# Engineering a Minibinder Against Thiamine Pyrophosphokinase

The target was thiamine pyrophosphokinase from Glomeromycetes fungi, an enzyme that converts thiamine into the cofactor thiamine pyrophosphate.

Target sequence, possibly a single domain of the enzyme: MEVVTFNWKFTEFLNKKDHFKGSPYILIILNQPIQYPNDIFHTLWENAYLRICADGGANHLYDEFKGIYIPHYIKGDLDSLRDDVRHFFNSQGTVIQLESGQESTDFMKCIDLISIKEKEEEKSSKYDVLAIGAFGGRFDQIMSNIHYLYKLKDERKIYLLSEKNLAFLLDKGKHNILCDREIEGPVCGILPIGVQSAILTTTGLKWNMTNVTSSFGVMVSTSNILINDVITIETDVPVIWTVELQFK

Starting minibinder, 94 residues long: MTAEEILANLRRIAARLDEGIELNARTGGERWLDLAMKDIRRRTQAVIEMAERYIATGGGENPAEAFQAISNRYEVLLRLADELVDEVERRARQ

This is the structural model for those sequences.
């Protein structure tokens, strides 16, 4: 039986533009305040292939930076987008796309836009997605963001961020997570969301597991600690990896 | 304001940004100010090129729309350049 192996290096997205060798990614700005140090935000912005605001995410971008950063697209039902922000970005060349359907979130509407663009480019591989503003505000929206990690796990890598937290889905298989411990951690967790249980084997954590069953209501690895630069996690079902971010 | 006047003003904005970038580097200023000014400098250069093409071609199929796009970008670049360079000058006095 062949074990699928995945490799993760989030801090590659923080490399200066001249040294950026990561996979091409799309930056999605969700509707939460932007609270990164300015040079960190600039780097995430500069390295992105495309930059999309989900509806009211554009308000936060404008309010924080006053037009320094002009996104390629604003997408959503536009019910939270202020008229002055809409006018401003439209005057600067941003493509504003209204989609009034209520059966998907603005996050998923941004993903649909990416899929259309990939089809137009006749691309054989999918762009990764880095979604900032993914934690905060309504809890059901946070859970909706996590839901899309599961729904899209066979399509592309998606990273959910705030200035304090990173999360992404570890599909069934073995995962090598290369951490920069000056930025990532020390606190981390493995969350078996949406599955009845997960069988976990880990290395590189303060509290490792060897074929340990994890499930909500019984045992969930929270408040764990990174002790190595490389973390390995093997899981029999999809689970969520999460780690604190320490931007200095 | 004419396209030629906008072009001349954009060149002045570019020069002001170049001076701000130099001052920030000389005074050990913050990296994000350096990056922001360089980004705005690149945008200014792109709009200079838009204005040059407009003057050379008369604006193509929709001259009024092309001019308005240049004018809108010019107004924002003028404000951002002033704000960024003023901030660098303010910090250099501390």
């Amino acid at each position: 039986m062949e074990v699928v192996t995945f490799n993760w290096k989030f801090t590659e997205f923080l490399n200066k533009k001249d040294h950026f060798k990561g996979s091409p990614y799309i930056l999605i700005i969700l509707n939460q305040p932007i609270q990164y140090p300015n040079d960190i935000f600039h780097t995430l912005w500069e390295n992105a292939y495309l930059r999309i605001c989900a509806d009211g995410g554009a308000n936060h971008l404008y309010d924080e930076f006053k037009g320094i950063y002009i996104p390629h697209y604003i997408k959503g039902d536009l019910d939270s987008l202020r008229d002055d922000v809409r006018h401003f970005f439209n005057s600067q060349g941003t493509v504003i796309q209204l989609e009034s359907g209520q059966e998907s979130t603005d996050f998923m509407k941004c993903i649909d836009l990416i899929s259309i663009k990939e089809k137009e480019e006749e691309k054989s591989s999918k762009y990764d997605v880095l979604a900032i503003g993914a934690f905060g505000g309504r809890f059901d929206q946070i859970m909706s963001n996590i839901h899309y990690l599961y729904k899209l796990k066979d399509e592309r890598k998606i990273y959910l961020l705030s200035e304090k937290n990173l999360a992404f889905l570890l599909d069934k298989g073995k995962h090598n997570i290369l951490c920069d411990r000056e930025i990532e951690g020390p606190v981390c967790g493995i969350l078996p969301i949406g599955v009845q249980s997960a069988i976990l084997t880990t290395t590189g954590l303060k509290w490792n597991m060897t074929n340990v069953t994890s499930s909500f209501g019984v045992m969930v690895s929270t408040s764990n600690i990174l002790i190595n630069d490389v973390i390995t996690i093997e899981t029999d079902v999809p689970v969520i990896w999460t780690v604190e971010l320490q931007f200095k | 304001m004419t396209a030629e006047e906008i072009l001349a003003n954009l060149r002045r904005i570019a020069a002001r940004l170049d001076e701000g970038i130099e001052l920030n580097a000389r005074t050990g200023g913050e990296r994000w100010l350096d990056l922001a000014m360089k980004d705005i400098r690149r945008r200014t250069q792109a709009v200079i090129e838009m204005a040059e093409r407009y003057i050379a071609t008369g604006g193509g199929e929709n001259p009024a729309e092309a001019f308005q796009a240049i004018s809108n970008r010019y107004e924002v670049l003028l404000r951002l350049a002033d704000e960024l360079v003023d901030e660098v000058e303010r910090r250099a006095r501390q």

The site combined helical surfaces of the target, around Asn38 to Glu46 and Phe88 to Gln92, with a loop running from Lys66 to Ile70. The binder faced it with helices 2 and 3. All structures were computed rather than measured, so every effect on binding is a prediction. Each candidate was made from the best design so far, called the current lead, and compared with it.

## The target loop and the surface around Gln92

The first candidate carried I40V in helix 2, where the binder's Ile40 only grazed target Ile68. According to the model, the mutation likely diminished binding. Val40 kept a marginal contact with Ile68, and binder Arg31 came to rest against target Asp39. These contacts did not explain the loss, although valine is smaller than isoleucine and less suited to a helix. The starting design remained the current lead.

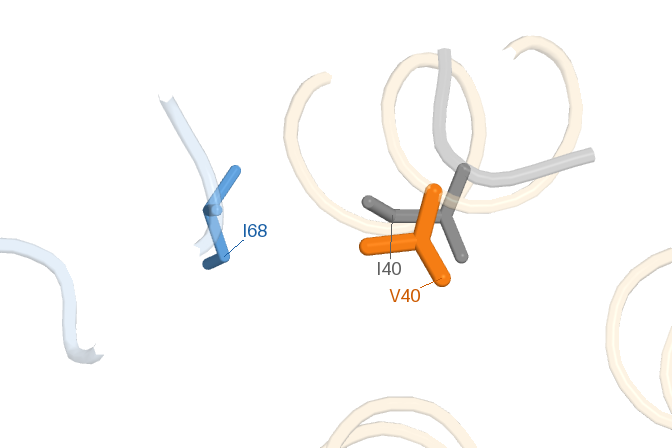
I40V is shown beside target Ile68, with the old side chain in gray, the new one in orange and the target in blue. Only one of the repeated predictions is pictured each time, with dashes for its possible hydrogen bonds; the discussion ignores those that don't recur across predictions.

Binder Arg43, also in helix 2, hydrogen-bonded to the backbone of target Gly67 and Ile68 and lay against Ile70. The R43Y mutation was predicted to leave the binder far less able to bind the target. The candidate could not be placed reliably on the site. Tyrosine's rigid ring and single hydroxyl probably could not replace a flexible side chain with several hydrogen-bond donors.

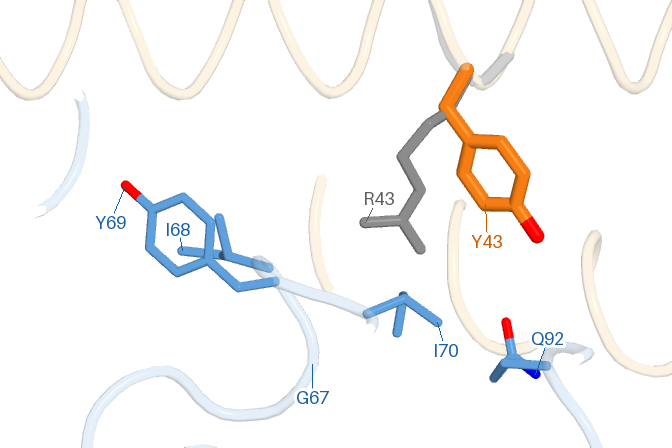
R43Y is overlaid on the earlier design's pose, near target residues Gly67 to Ile70 and Gln92.

In helix 3, R79W replaced an arginine that hydrogen-bonded to the backbone of target Lys66. Carrying it, the binder was greatly impaired in predicted binding relative to the current lead. Trp79 leaned against Lys66 but made no hydrogen bond, which suggested that a broad aromatic surface was a poor exchange for that polar link.

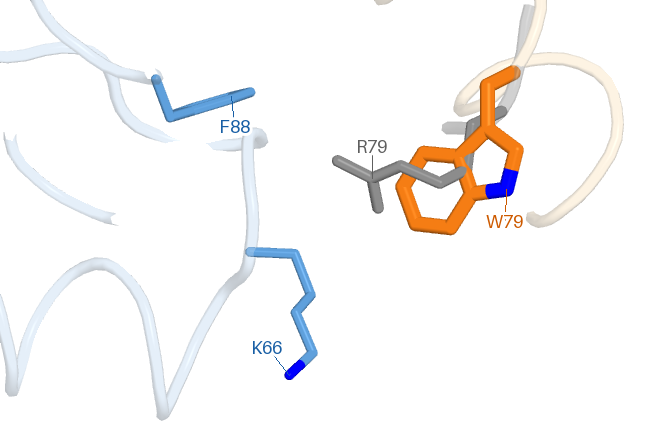
R79W is shown with target Lys66 and Phe88.

The next candidate, R73Y, changed a helix 3 arginine that lay along target Gln92 and hydrogen-bonded to its backbone. The model indicated that this likely diminished binding severely. No dependable binding geometry emerged, perhaps because tyrosine could not reach the backbone as arginine had.

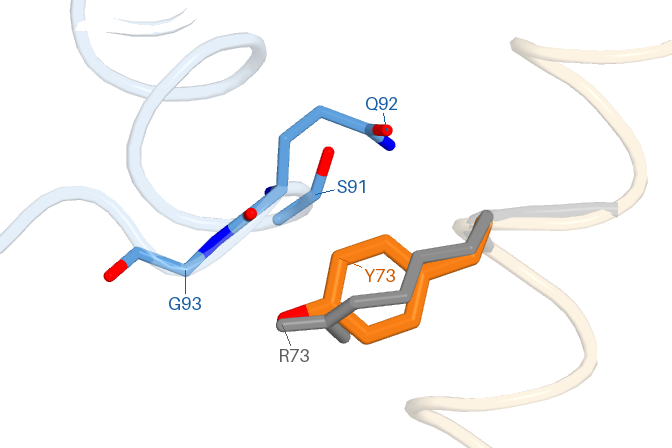
R73Y is overlaid on the earlier design's pose, beside target Ser91, Gln92 and Gly93.

R43L put leucine in place of the binder arginine that bonded to target Gly67 and Ile68 and touched Ile70. This variant was expected to be much less able to bind than the current lead, and its position on the target was uncertain. Leucine's side chain cannot form hydrogen bonds, and nonpolar contact alone appeared insufficient here.

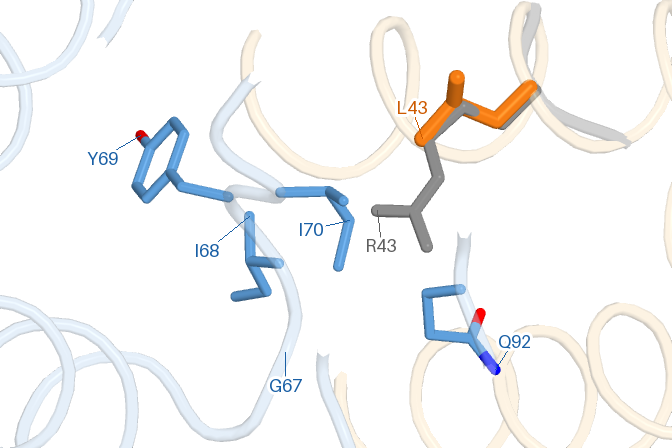
R43L is superimposed on the earlier design's pose, with target residues Gly67 to Ile70 and Gln92.

Binder Leu80 in helix 3 rested on target Gly67 and Ile68. With L80Q, the binder was badly impaired in computed binding relative to the current lead. The model found no convincing arrangement of the complex. A plausible cause was the cost of placing a polar amide against the hydrocarbon side chain of Ile68.

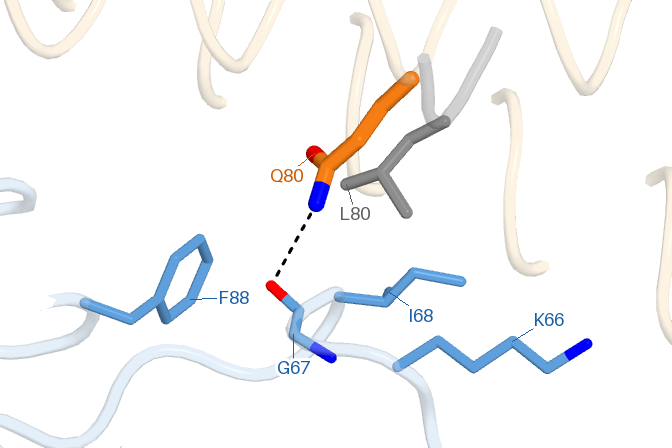
L80Q is shown with target Lys66, Gly67, Ile68 and Phe88.

R43K exchanged binder Arg43, with its hydrogen bonds to the target loop, for another positively charged residue. Judging from the model, the mutation likely weakened binding sharply, and the candidate had no well-defined placement. Since tyrosine, leucine and lysine all fell far short, the position seemed to need arginine's reach and its forked guanidinium group, beyond bulk or charge alone.

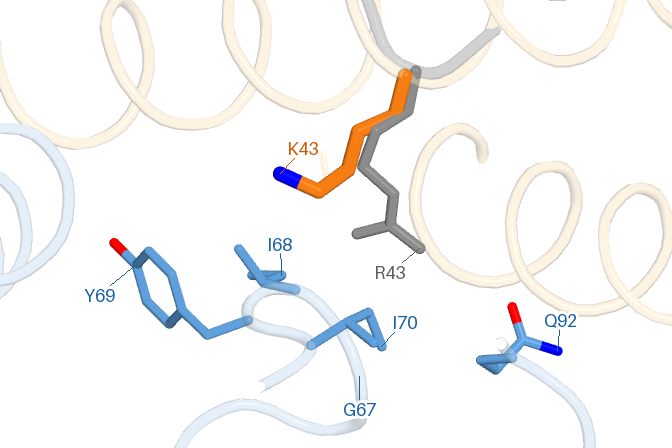
R43K is overlaid on the earlier design's pose, near target residues Gly67 to Ile70 and Gln92.

Farther along helix 3, binder Leu84 made no lasting contact with the target. L84F was predicted to leave the binder far less able to bind. The complex could not be modelled with confidence, and there was no known contact whose loss explained the result. The larger ring may have crowded neighboring side chains.

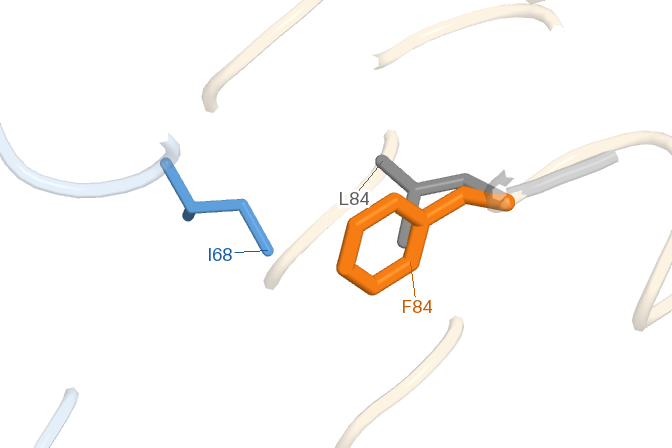
L84F is superimposed on the earlier design's pose, with target Ile68.

## Helix 2 and the target surface from Asn38 to Glu46

Binder Arg31 formed a salt bridge with target Asp39 while touching the like-charged target Lys16. Carrying R31Y, the binder was impaired in predicted binding relative to the current lead, which was still the starting design. Tyr31 touched both residues and hydrogen-bonded to Lys16, but the salt bridge was gone. The contacts did not settle whether that loss or the fit of the ring was responsible.

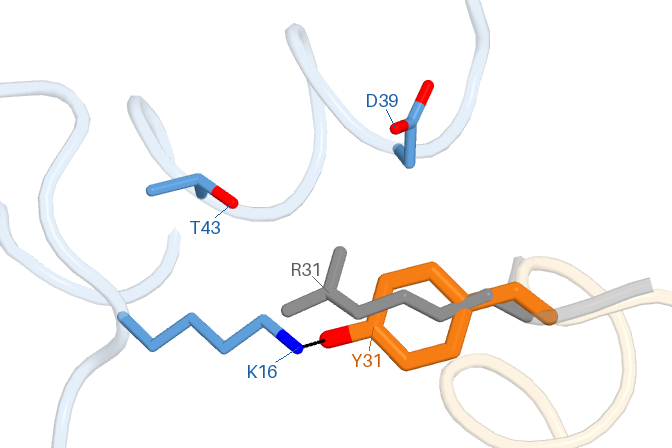
R31Y is shown with target Lys16, Asp39 and Thr43.

W32Y altered the neighboring binder tryptophan, which lay against target Asn38 and Asp39. By the model's account, this likely enhanced binding. Tyr32 kept only the contact with Asn38, but binder Asp39 now met target His42, and binder Ile40 settled against target Ile68. The smaller ring may have let helix 2 sit closer to the target. This candidate became the current lead.

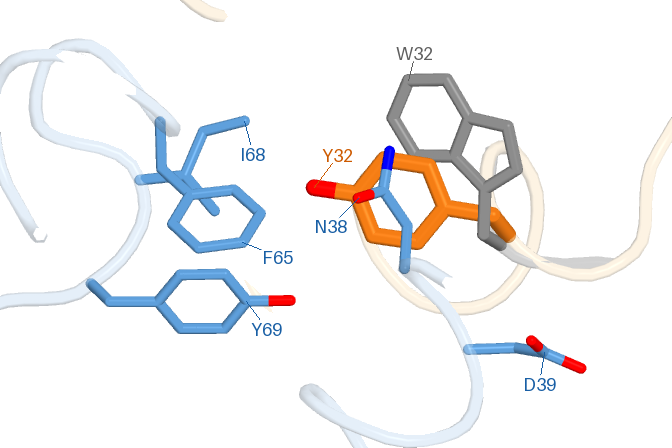
W32Y is shown with target Asn38, Asp39, Phe65, Ile68 and Tyr69.

On that background, D39K reversed the charge of the binder's own Asp39, which touched target His42. The variant was predicted to be far better able to bind. Lys39 formed a salt bridge with target Glu46 and lay against His42, Ile68 and Tyr69, while binder Tyr32 gained a hydrogen bond to target Tyr69. Lysine probably served twice, with its charge complementing the glutamate and its long hydrocarbon stem covering nearby side chains. The design with both W32Y and D39K became the current lead.

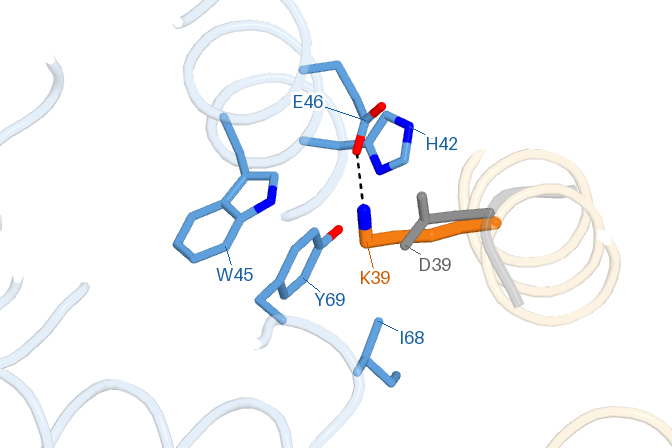
D39K is shown with target His42, Trp45, Glu46, Ile68 and Tyr69.

K39N then replaced that lysine, which contacted target His42, Glu46, Ile68 and Tyr69, with a short, neutral amide. With this mutation, the binder was impaired in modelled binding relative to the current lead. Asn39 still touched His42 and hydrogen-bonded to the backbone of Ile68, but lost the salt bridge and the wider packing. The comparison suggested that length and positive charge suited this position, without separating their contributions. Lys39 was retained.

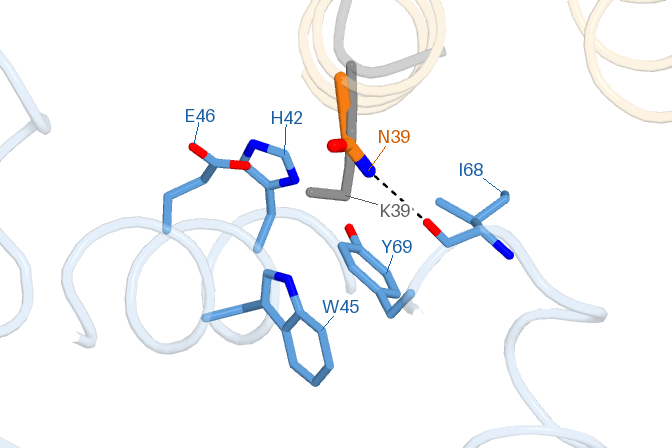
K39N is shown among target His42, Trp45, Glu46, Ile68 and Tyr69.

R31D reversed the charge of binder Arg31, still paired with target Asp39 and close to target Lys16. According to the model, this likely had little or no effect on binding. Asp31 made no persistent contact with the target, so losing the attraction to Asp39 may have been offset by removing the repulsion from Lys16. The lost salt bridge alone was therefore an unlikely explanation for the R31Y result. The current lead kept Arg31.

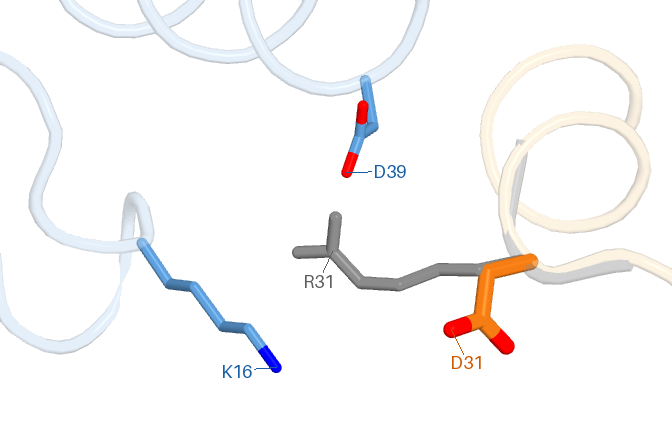
R31D is shown with target Lys16 and Asp39.

## The contact face of helix 3

R73F placed phenylalanine where binder Arg73 touched target Gln92 and bonded to its backbone. The mutation was expected to leave the binder much less able to bind, and no trustworthy complex was obtained. As with tyrosine, loss of the backbone hydrogen bond was a likely cause, and the gains in helix 2 apparently could not compensate.

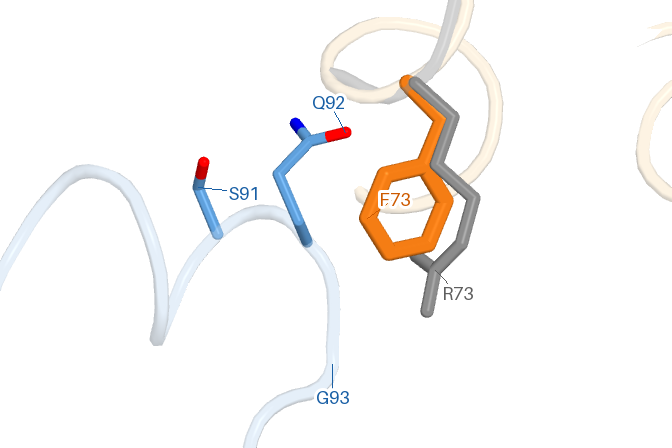
R73F is overlaid on the earlier design's pose, beside target Ser91, Gln92 and Gly93.

L80E introduced a negative charge at binder Leu80, which in the current lead rested on target Ile68. Carrying it, the binder was severely impaired in predicted binding and could not be positioned with confidence. Together with L80Q, this suggested that the surface at Ile68 called for a nonpolar partner. Leu80 stayed.

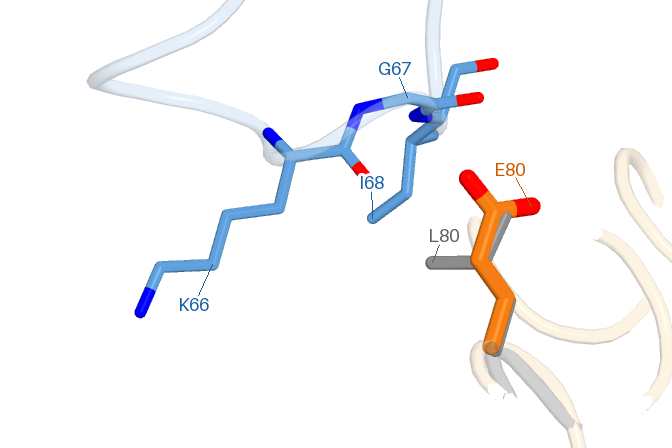
L80E is superimposed on the earlier design's pose, with target Lys66, Gly67 and Ile68.

## The interface as a whole

The best design carried W32Y and D39K. It was predicted to bind far better than the starting design, and its interface was modelled with confidence.

Final sequence: MTAEEILANLRRIAARLDEGIELNARTGGERYLDLAMKKIRRRTQAVIEMAERYIATGGGENPAEAFQAISNRYEVLLRLADELVDEVERRARQ

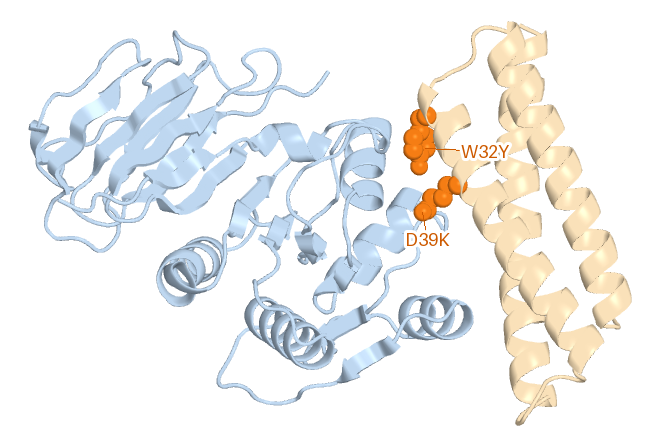
The final complex is shown with the target in pale blue, the binder in pale orange and the side chains changed by W32Y and D39K as orange spheres.

The predictions favored a binder that held the target's backbone with arginines: Arg43 at target Gly67 and Ile68, Arg73 at target Gln92, and Arg79 at target Lys66. They also favored nonpolar contact with target Ile68, supplied by binder Leu80 and Ile40. In helix 2, tyrosine was preferred to tryptophan at position 32, and position 39 did best with a long, positive side chain reaching target Glu46. Binder Leu35, Asn72 and Val76 added packing and Arg42 also paired with target Glu46, although none of these was varied.

The changes to avoid, by these predictions, were replacing the backbone-binding arginines (even with lysine at position 43), making position 80 polar, shortening Ile40 to valine, and placing aspartate or asparagine at position 39. Phenylalanine at position 84 was also disfavored, as was tyrosine at position 31, where arginine and aspartate served about equally well.